Substitutions in a minibinder against the cutC homolog of Phaeosphaeria nodorum

Target, the copper homeostasis protein cutC homolog (possibly one domain of it): MPLEIACFTPSSAISAAQAGADRIELCANYAGGGVTPDIHSLLAIRKEVGRDVLINVMIRPRAGDFVYSTKEMEAMRHDIALFTPLASGFVFGILDANGRVDVARNSELVDIAAPLPWTGEEVDPEEVKRIKDALAKGVNHCDGDQEMAD

Starting binder, 69 residues: MFEFRIKLTFSTEEEAEAFLERLARRHPDLRDIIKNFRSIDPAEISGISAEEFASMVRKLKEVIDEFFA

Predicted starting complex, target first:
Amino acid sequence: MPLEIACFTPSSAISAAQAGADRIELCANYAGGGVTPDIHSLLAIRKEVGRDVLINVMIRPRAGDFVYSTKEMEAMRHDIALFTPLASGFVFGILDANGRVDVARNSELVDIAAPLPWTGEEVDPEEVKRIKDALAKGVNHCDGDQEMAD
Amino acid sequence: MFEFRIKLTFSTEEEAEAFLERLARRHPDLRDIIKNFRSIDPAEISGISAEEFASMVRKLKEVIDEFFA
């Protein structure tokens, strides 16, 4: 089992990585539950730790729900592109107005982030798997889960 | 002072209890932190120094590597 620590400052992320954490989830705004950090936070961390340290960046434009406006989606797209040269992967999750996984919007961000991996935030793990499987197959073969689970 | 979340996912409640018992036995100084792990949610910890944080991370990693080896 990997040791993953959600860190809300560059200093805590550097300390966790140097002490042996396998993966860092980099956020800002601890009180708000974690939002997109400033790019300068990741830059500061990478100056102190090597590229072999896994750092997943939170992509969340605000605290609160996961039903985002068009402008908030634009910010998320922009931030993924901005962080990609330094990140190991991304954490995000998008719901529709009914509280269900927004497959189209999550798939769009996963495509922008590729080949960097995605971890779902506040998204049903089964729907995360469905989205990842559908994108790996490329087309209309997202029905029928043929893999054994256990 | 540091604010962070530790993300540990166990297959069963019995696995979580066994891990936390091992951790408490190996590192009794982590006993107060371990109380936070017994909730079903990720442990949220604040108000510790950088040195205490680094020590805790090293000790957690040691026990994880032994328990899941």
């Amino acid at each position: 089992m990997p040791l993953e620590i959600a860190c809300f400052t560059p200093s805590s992320a550097i300390s966790a990585a140097q002490a042996g954490a396998d993966r860092i989830e980099l956020c800002a705004n601890y009180a708000g539950g974690g939002v997109t950090p400033d790019i300068h936070s990741l830059l500061a961390i990478r100056k102190e730790v090597g590229r072999d340290v896994l750092i997943n960046v939170m992509i969340r434009p605000r605290a609160g729900d996961f039903v985002y406006s068009t402008k908030e989606m634009e910010a998320m797209r922009h931030d993924i592109a901005l962080f990609t040269p330094l990140a190991s992967g991304f954490v995000f999750g998008i719901l529709d107005a009914n509280g269900r996984v927004d497959v189209a919007r999550n798939s769009e961000l996963v495509d922008i982030a590729a080949p960097l991996p995605w971890t779902g935030e506040e998204v049903d793990p089964e729907e995360v798997k469905r989205i990842k499987d559908a994108l790996a197959k490329g087309v209309n073969h997202c029905d029928g889960d043929q893999e054994m689970a256990d | 002072m540091f604010e962070f979340r530790i993300k540990l996912t166990f297959s069963t409640e019995e696995e979580a209890e066994a891990f936390l018992e091992r951790l408490a036995r190996r590192h009794p100084d982590l006993r107060d932190i371990i109380k936070n792990f017994r909730s079903i949610d990720p442990a949220e910890i604040s108000g510790i120094s950088a040195e205490e944080f680094a020590s805790m991370v090293r000790k957690l990693k040691e026990v994880i590597d032994e328990f899941f080896a």

The site lies near the target's N-terminus. It includes the Met1 to Leu3 loop, a strand from Glu4 to Ala6, a helix face carrying Ser12, Ser15, Ala16 and Ala19, and the following loop through Asp22, with Phe8, Glu25, Tyr30 and Gly33 nearby. The binder's first strand pairs with the target strand, while its third helix runs from the target helix to Met1. All structures and binding effects here are computational estimates, still to be confirmed by experiment.

Each trial is compared with the parent sequence, the best design up to that point. Substituted residues belong to the binder, and the residues they contact belong to the target.

Trial 1. Glu3Lys changes a first-strand residue lying against Tyr30, and Phe53Trp enlarges a third-helix ring that covers Ile5, Ser12, Ser15 and Ala16. The variant underperforms by a wide margin in silico and is dropped. Lys3 still meets Tyr30, and Trp53 adds Cys7 and a hydrogen bond to the Ser12 backbone. However, binder Phe4 loses Ile5 and binder Arg5 loses its bond to Gly33. The larger ring may displace the strand, though the charge reversal could also contribute.

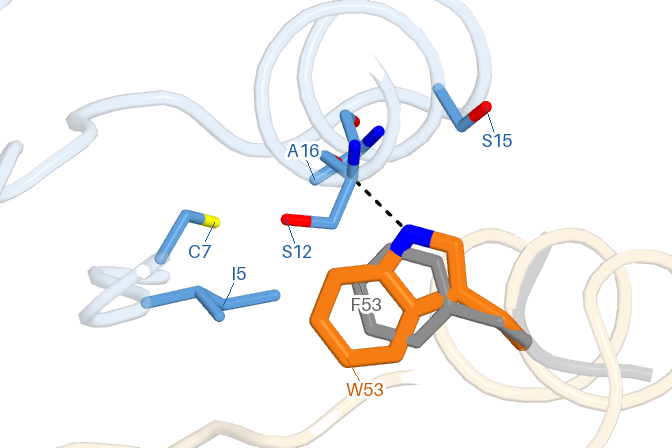
Phe53Trp beside target Ile5, Cys7, Ser12, Ser15 and Ala16, with the old side chain gray, the new one orange and target residues blue. Only one of the repeated predictions is pictured each time, with dashes for its possible hydrogen bonds; a bond that most other predictions lack is treated as absent in the text.

Trial 2. Ile6Ser replaces a first-strand residue that grazes Leu3 and Glu4, and Glu44Phe a second-strand residue that grazes Tyr30. In silico this pair badly underperforms, so the parent stays. No reliable binding arrangement emerges. Such light contacts do not explain the loss, but Ile6 may be needed as a hydrophobic support for the strand.

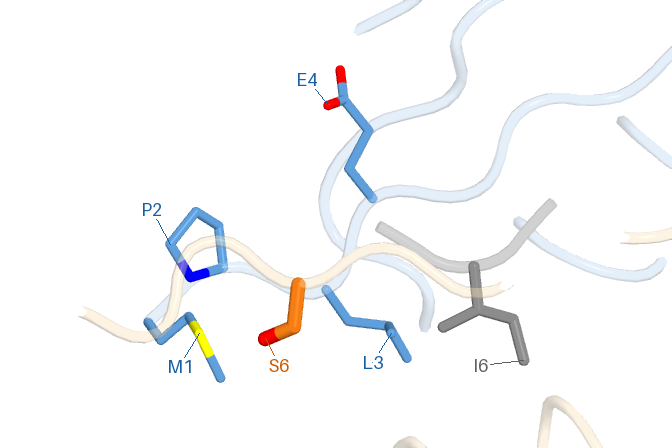
Ile6Ser laid onto the parent's pose, near target Met1, Pro2, Leu3 and Glu4.

Trial 3. Ile6Val shortens the same residue beside Leu3 and Glu4, while Asp29Glu alters a second-helix position with no consistent target contact. The variant matches the parent in silico and is not kept. Val6 settles against Ile5 as binder Val57 loses it, and Glu29 remains off the interface. Valine preserves the branched, nonpolar character that suits a strand.

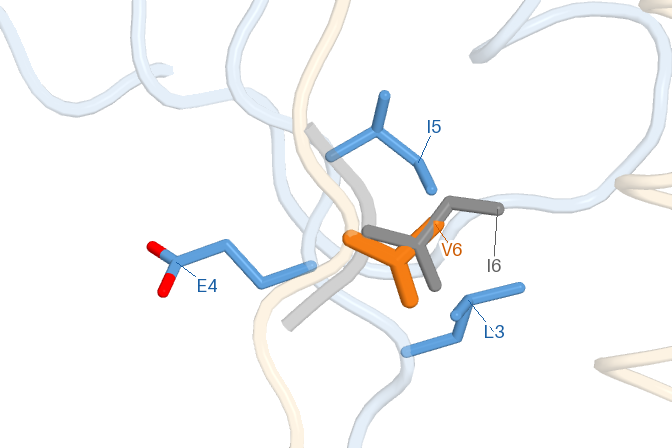
Ile6Val with target Leu3, Glu4 and Ile5.

Trial 4. Thr9Gln changes a loop residue that brushes Met1, and Arg58Ala truncates a third-helix residue resting on Ala19. Computed performance is essentially level, and the parent stands. Gln9 and Ala58 only skim those same partners, suggesting that neither original side chain contributes much.

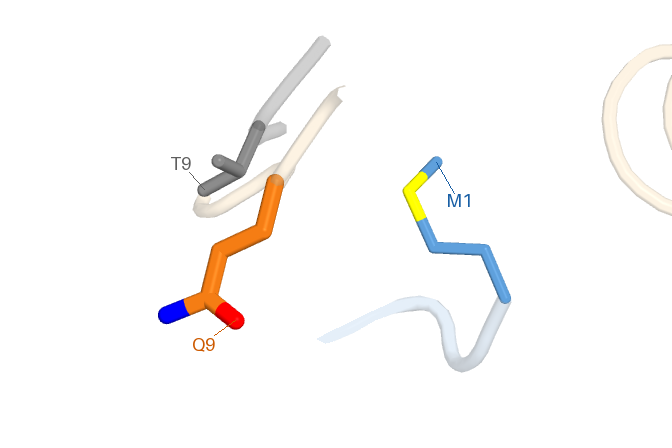
Thr9Gln next to target Met1.

Trial 5. Phe4Lys replaces a ring lying against Ile5. Arg5Leu changes its neighbor, which pairs backbones with Ala6 and hydrogen-bonds to the Gly33 backbone. Together they underperform in silico and are discarded. Leu5 keeps the pairing and contacts Ala6 and Phe8, but cannot bond to Gly33, and Lys4 merely grazes Ala6. Binder Phe2 also loses Ser12, and binder Glu3 loses Tyr30. Trading nonpolar cover of Ile5 for a charge is one plausible cost.

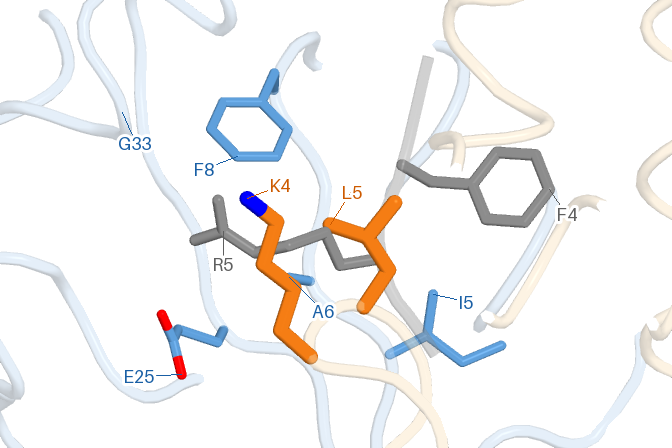
Arg5Leu and Phe4Lys with target Ile5, Ala6, Phe8, Glu25 and Gly33.

Trial 6. Glu44Pro acts at the fringe of Tyr30, and Ala54Leu enlarges a third-helix residue lightly touching Ser15 and Ala19. The parent is retained, as the variant underperforms in silico. Pro44 and Leu54 gain firmer contact with Tyr30 and Ser15, respectively, yet binder Phe53 loses Ser12 and binder Arg5 loses Gly33. Leucine may wedge the helices apart, or proline may distort the second strand.

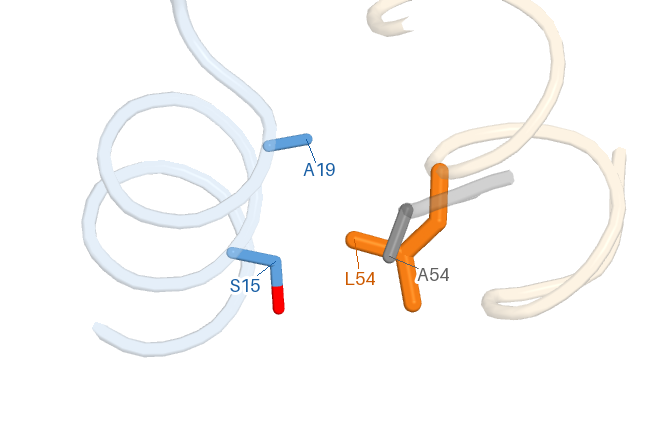
Ala54Leu facing target Ser15 and Ala19.

Trial 7. Phe53Gln and Val57Glu replace neighbors on the third helix. Both touch Ile5, with Phe53 also covering Ser12, Ser15 and Ala16, and Val57 covering Ala19 and Ala21. The variant underperforms severely in silico and is set aside. Its position on the target cannot be predicted with confidence. An amide and a carboxylate probably pay heavily for shedding water against this largely nonpolar patch.

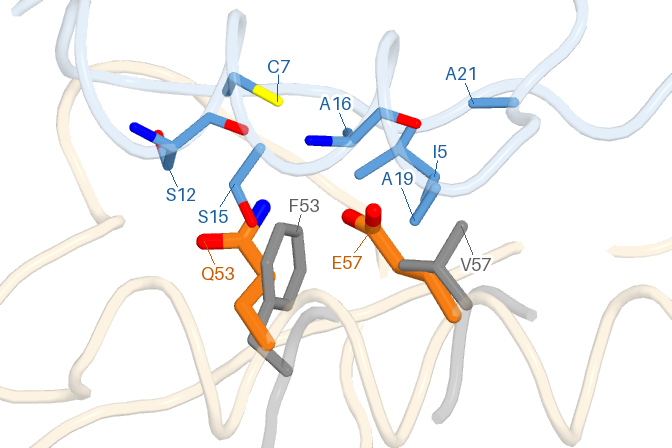
Val57Glu and Phe53Gln laid onto the parent's pose, with target Ile5, Cys7, Ser12, Ser15, Ala16, Ala19 and Ala21.

Trial 8. Phe2Val shrinks a first-strand ring spanning Ser11, Ser12 and Ser15, and Glu3Gly removes the side chain against Tyr30. The result is a tie in silico, leaving the parent in place. Val2 has no lasting contact, and Gly3 only approaches Phe8 and Tyr30. The original contacts at this end of the strand appear dispensable.

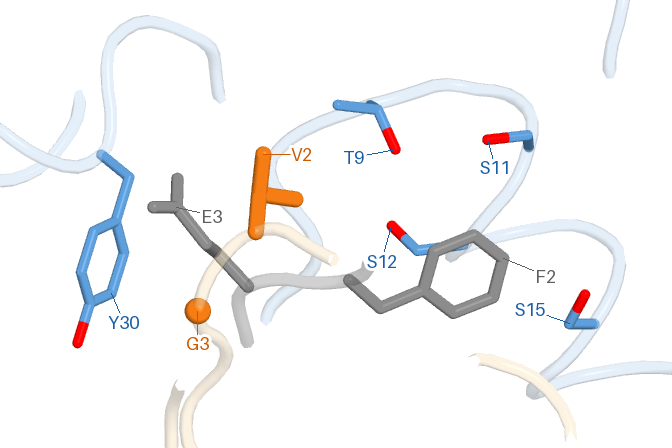
Phe2Val and Glu3Gly near target Thr9, Ser11, Ser12, Ser15 and Tyr30.

Trial 9. Phe10Leu changes a loop residue against Met1. Lys61Tyr replaces a third-helix residue that touches Leu3 and Asp22, forming a salt bridge with the latter. This combination underperforms in silico and goes no further. Tyr61 contacts Met1, Leu3, Gly20 and Ala21 and bonds to the Leu3 backbone, while Leu10 shifts to Pro2 and binder Thr9 pairs with Pro2. The salt bridge disappears, and binder Leu8 and Phe68 lose Met1. These losses seemingly outweigh the new contacts.

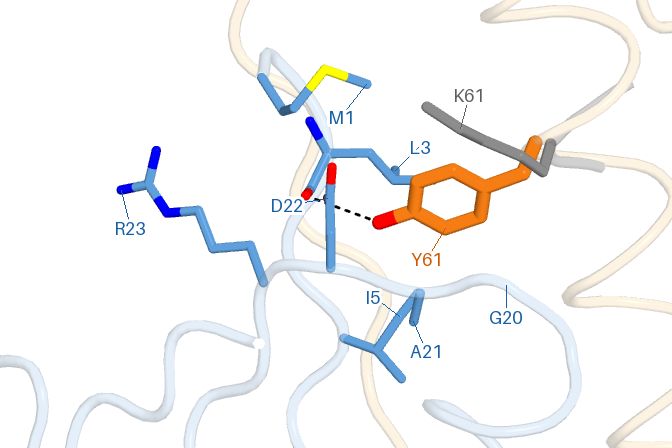
Lys61Tyr among target Met1, Leu3, Ile5, Gly20, Ala21, Asp22 and Arg23.

Trial 10. Leu8Ala and Phe10Leu shrink loop residues that both lie against Met1. The variant underperforms the parent in silico and is not adopted. Ala8 loses steady contact and Leu10 hardly reaches Met1. Binder Glu3 gains backbone pairing with Phe8, while binder Arg5 loses Gly33. The methionine probably needs fuller hydrophobic cover, or the binder's own core needs these larger residues.

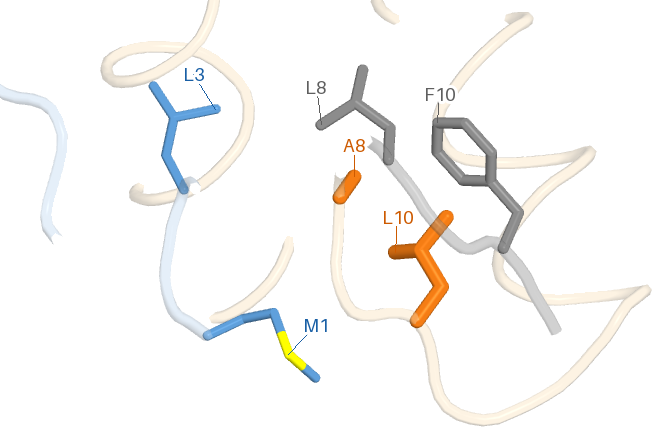
Leu8Ala and Phe10Leu with target Met1 and Leu3.

Trial 11. Ile6Lys introduces a charge at the residue skimming Leu3 and Glu4, and Ile45Ala trims a second-strand residue skimming Tyr30. In silico the variant underperforms drastically, and the parent remains. No dependable complex is predicted. Both isoleucines may support the binder's fold. Position 6 has now fared poorly with serine and lysine, though each came with another substitution.

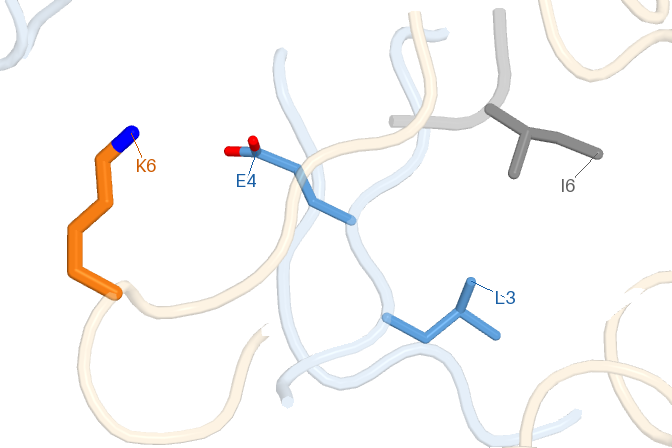
Ile6Lys laid onto the parent's pose, beside target Leu3 and Glu4.

Trial 12. Phe2His changes the ring over Ser11, Ser12 and Ser15, and Phe68Ser removes a third-helix ring against Met1. The pair underperforms in silico and is left behind. His2 touches and hydrogen-bonds to Ser12, and Ser68 bonds to the Met1 backbone. Binder Phe19 reaches Met1 as binder Leu8 loses it. The new polar bonds may be poor compensation for nonpolar contact.

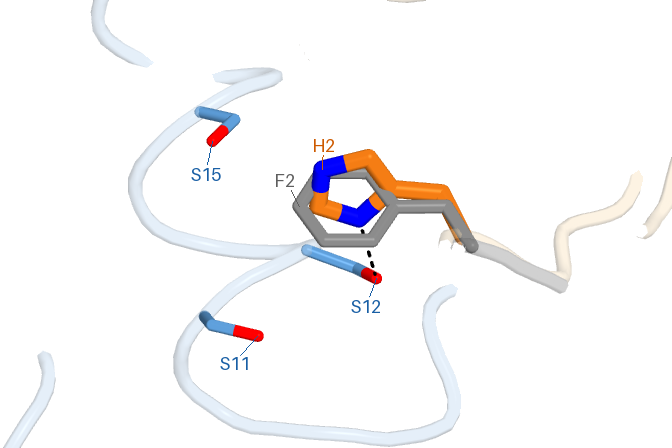
Phe2His with target Ser11, Ser12 and Ser15.

Trial 13. Lys7His replaces a first-strand residue that lies against Glu4, pairs backbones with it and forms a salt bridge with Glu25. Phe53Tyr adds a hydroxyl to the ring over Ile5, Ser12, Ser15 and Ala16. The variant underperforms in silico, so neither is kept. His7 loses both the pairing and the bridge, Tyr53 bonds to the Ser12 backbone but leaves Ile5, and binder Phe10 loses Met1. Weakened strand pairing is a plausible cause.

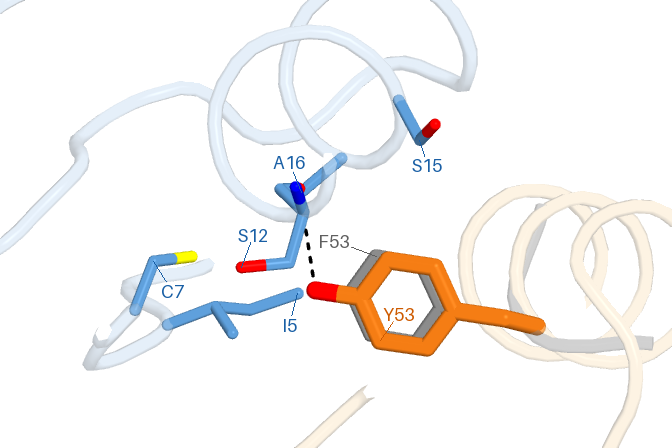
Phe53Tyr with target Ile5, Cys7, Ser12, Ser15 and Ala16.

Trial 14. Phe2His again changes the ring over the three serines, now alongside Phe68Leu at Met1. This version underperforms in silico and is dropped. His2 bonds to Ser12, Leu68 keeps the Met1 contact, and binder Ser46 gains Tyr30. The contacts offer no clear explanation. Histidine is common to trials 12 and 14, but so is the loss of Phe68.

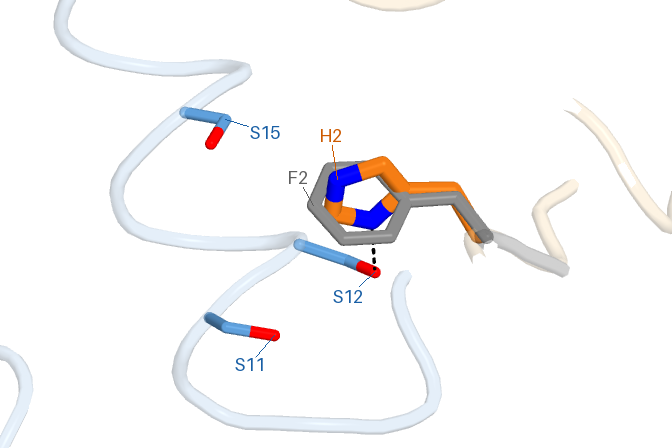
Phe2His near target Ser11, Ser12 and Ser15.

Trial 15. Ala54Gly and Leu60Ile alter third-helix residues with faint contacts, the first to Ser15 and Ala19 and the second to Leu3. Variant and parent perform comparably in silico, and the parent continues. Ile60 meets Leu3 more firmly, while Gly54 just brushes Ala19. The effects may be small, or may cancel.

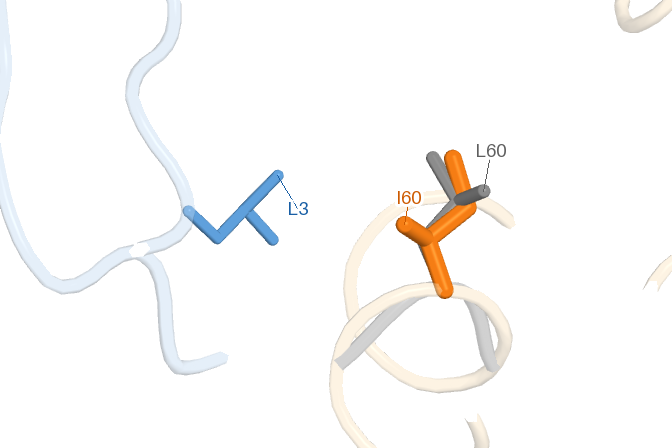
Leu60Ile against target Leu3.

Trial 16. Ile6Val shortens the residue grazing Leu3 and Glu4, and Lys7Ile replaces the one that pairs with Glu4 and bridges to Glu25. The variant outperforms in silico and becomes the parent sequence. Ile7 gives up the salt bridge but keeps the Glu4 pairing and contact, and Val6 takes over Ile5 from binder Val57. Since Ile6Val brought no gain in trial 3, Lys7Ile is the likelier contributor. Its branched side chain may stabilize the strand's extended shape.

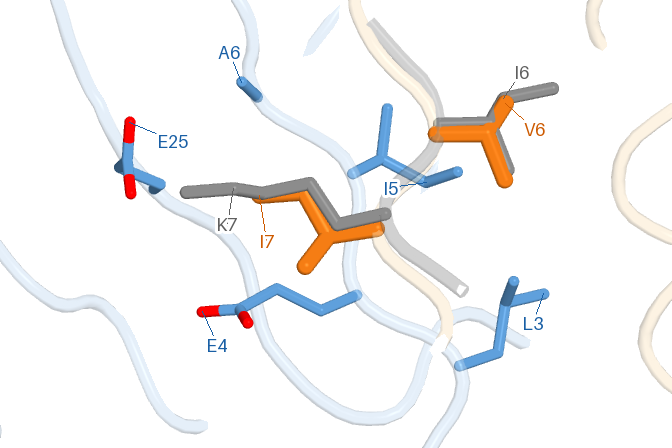
Lys7Ile and Ile6Val with target Leu3, Glu4, Ile5, Ala6 and Glu25.

Trial 17. Phe2Val shrinks a ring that now touches Ser11 and Ser12, and Phe53Met replaces the ring over Ile5, Ser12, Ser15 and Ala16. In silico the pair outperforms the parent, and both substitutions are carried forward. Val2 touches Ser12, and Met53 keeps Ser12, Ser15 and Ala16. Binder Val57 regains Ile5, and binder Glu44 hydrogen-bonds to Tyr30. Flexible methionine may fit the helix face better than a rigid ring, although neither substitution is tested alone.

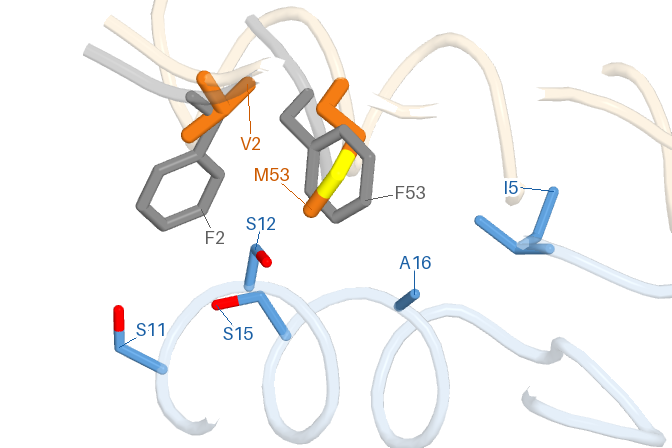
Phe53Met and Phe2Val with target Ile5, Ser11, Ser12, Ser15 and Ala16.

Trial 18. Asp29Glu lengthens a residue away from the interface, and Val57Ile enlarges the one over Ile5, Ala19 and Ala21. There is no appreciable difference in silico, so the parent is unchanged. Glu29 still has no stable partner. Ile57 keeps Ile5 and Ala19 and exchanges Ala21 for Ala16 and Gly20, suggesting that the patch accepts either branched hydrophobic residue.

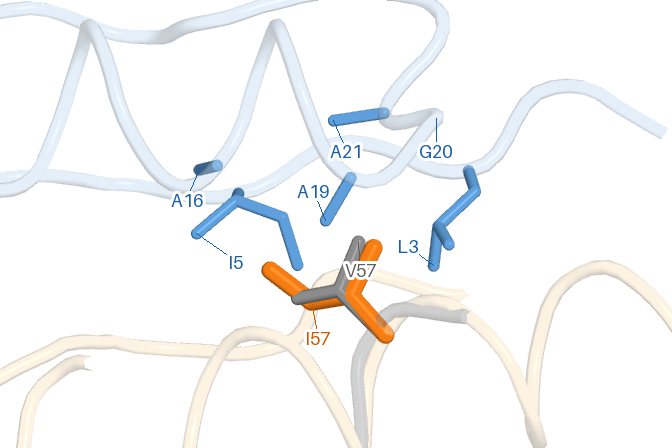
Val57Ile among target Leu3, Ile5, Ala16, Ala19, Gly20 and Ala21.

Trial 19. Ile7His changes the residue paired with Glu4, and Val57Arg puts a long, charged side chain over Ile5, Ala19 and Ala21. The variant underperforms sharply in silico and is discarded. Its placement on the target is uncertain. Histidine may disturb the pairing, as suspected in trial 13, and arginine probably fits the nonpolar patch poorly.

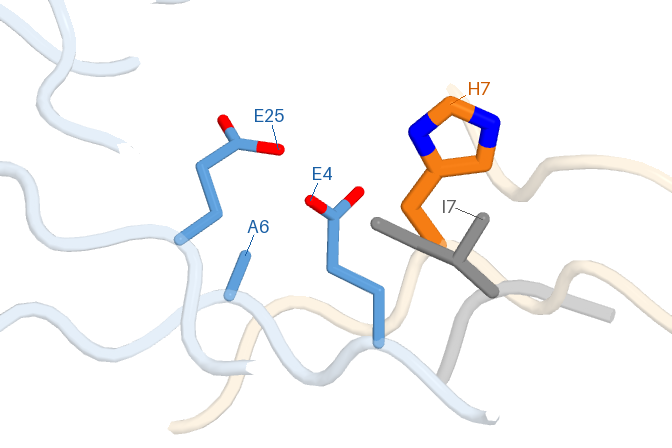
Ile7His with target Glu4, Ala6 and Glu25.

The best design is that of trial 17, carrying Phe2Val, Ile6Val, Lys7Ile and Phe53Met. It far outperforms the starting binder in silico, with a confidently predicted interface.

Final binder: MVEFRVILTFSTEEEAEAFLERLARRHPDLRDIIKNFRSIDPAEISGISAEEMASMVRKLKEVIDEFFA

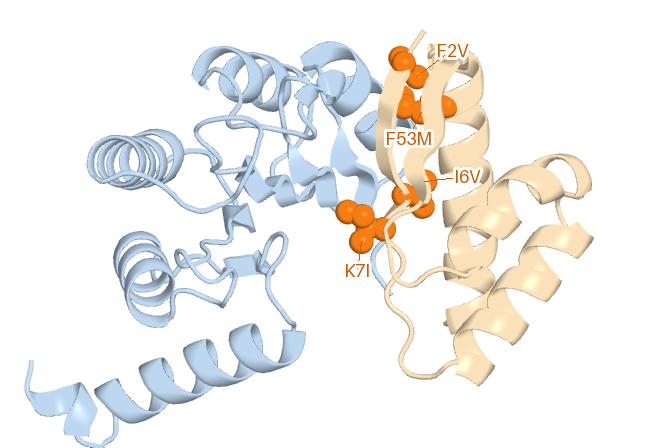
The final complex, with the target pale blue, the binder pale orange and side chains that differ from the start as orange spheres.

The predictions favor a binder strand whose positions 5 and 7 pair with the backbones of target Ala6 and Glu4. Branched hydrophobic residues suit positions 6 and 7, and the salt bridge to target Glu25 is dispensable. The favored design retains Phe4 against target Ile5 and Arg5 bonded to target Gly33, while a small valine suffices at position 2.

On the third helix, they favor methionine at 53 over target Ser12, Ser15 and Ala16, valine or isoleucine at 57 over target Ile5 and Ala19, and Lys61 opposite target Asp22. Target Met1 and Leu3 are best covered by large nonpolar side chains, supplied by binder Leu8, Phe10, Leu60, Ile64 and Phe68.

Because substitutions come in pairs, the warnings are inferences. The predictions argue against polar or charged residues at 4, 6 and 57, glutamine or enlarged rings at 53, histidine at 2 or 7, and thinner cover around target Met1. Extra hydrogen bonds tend not to help when they come at the expense of strand pairing or hydrophobic fit.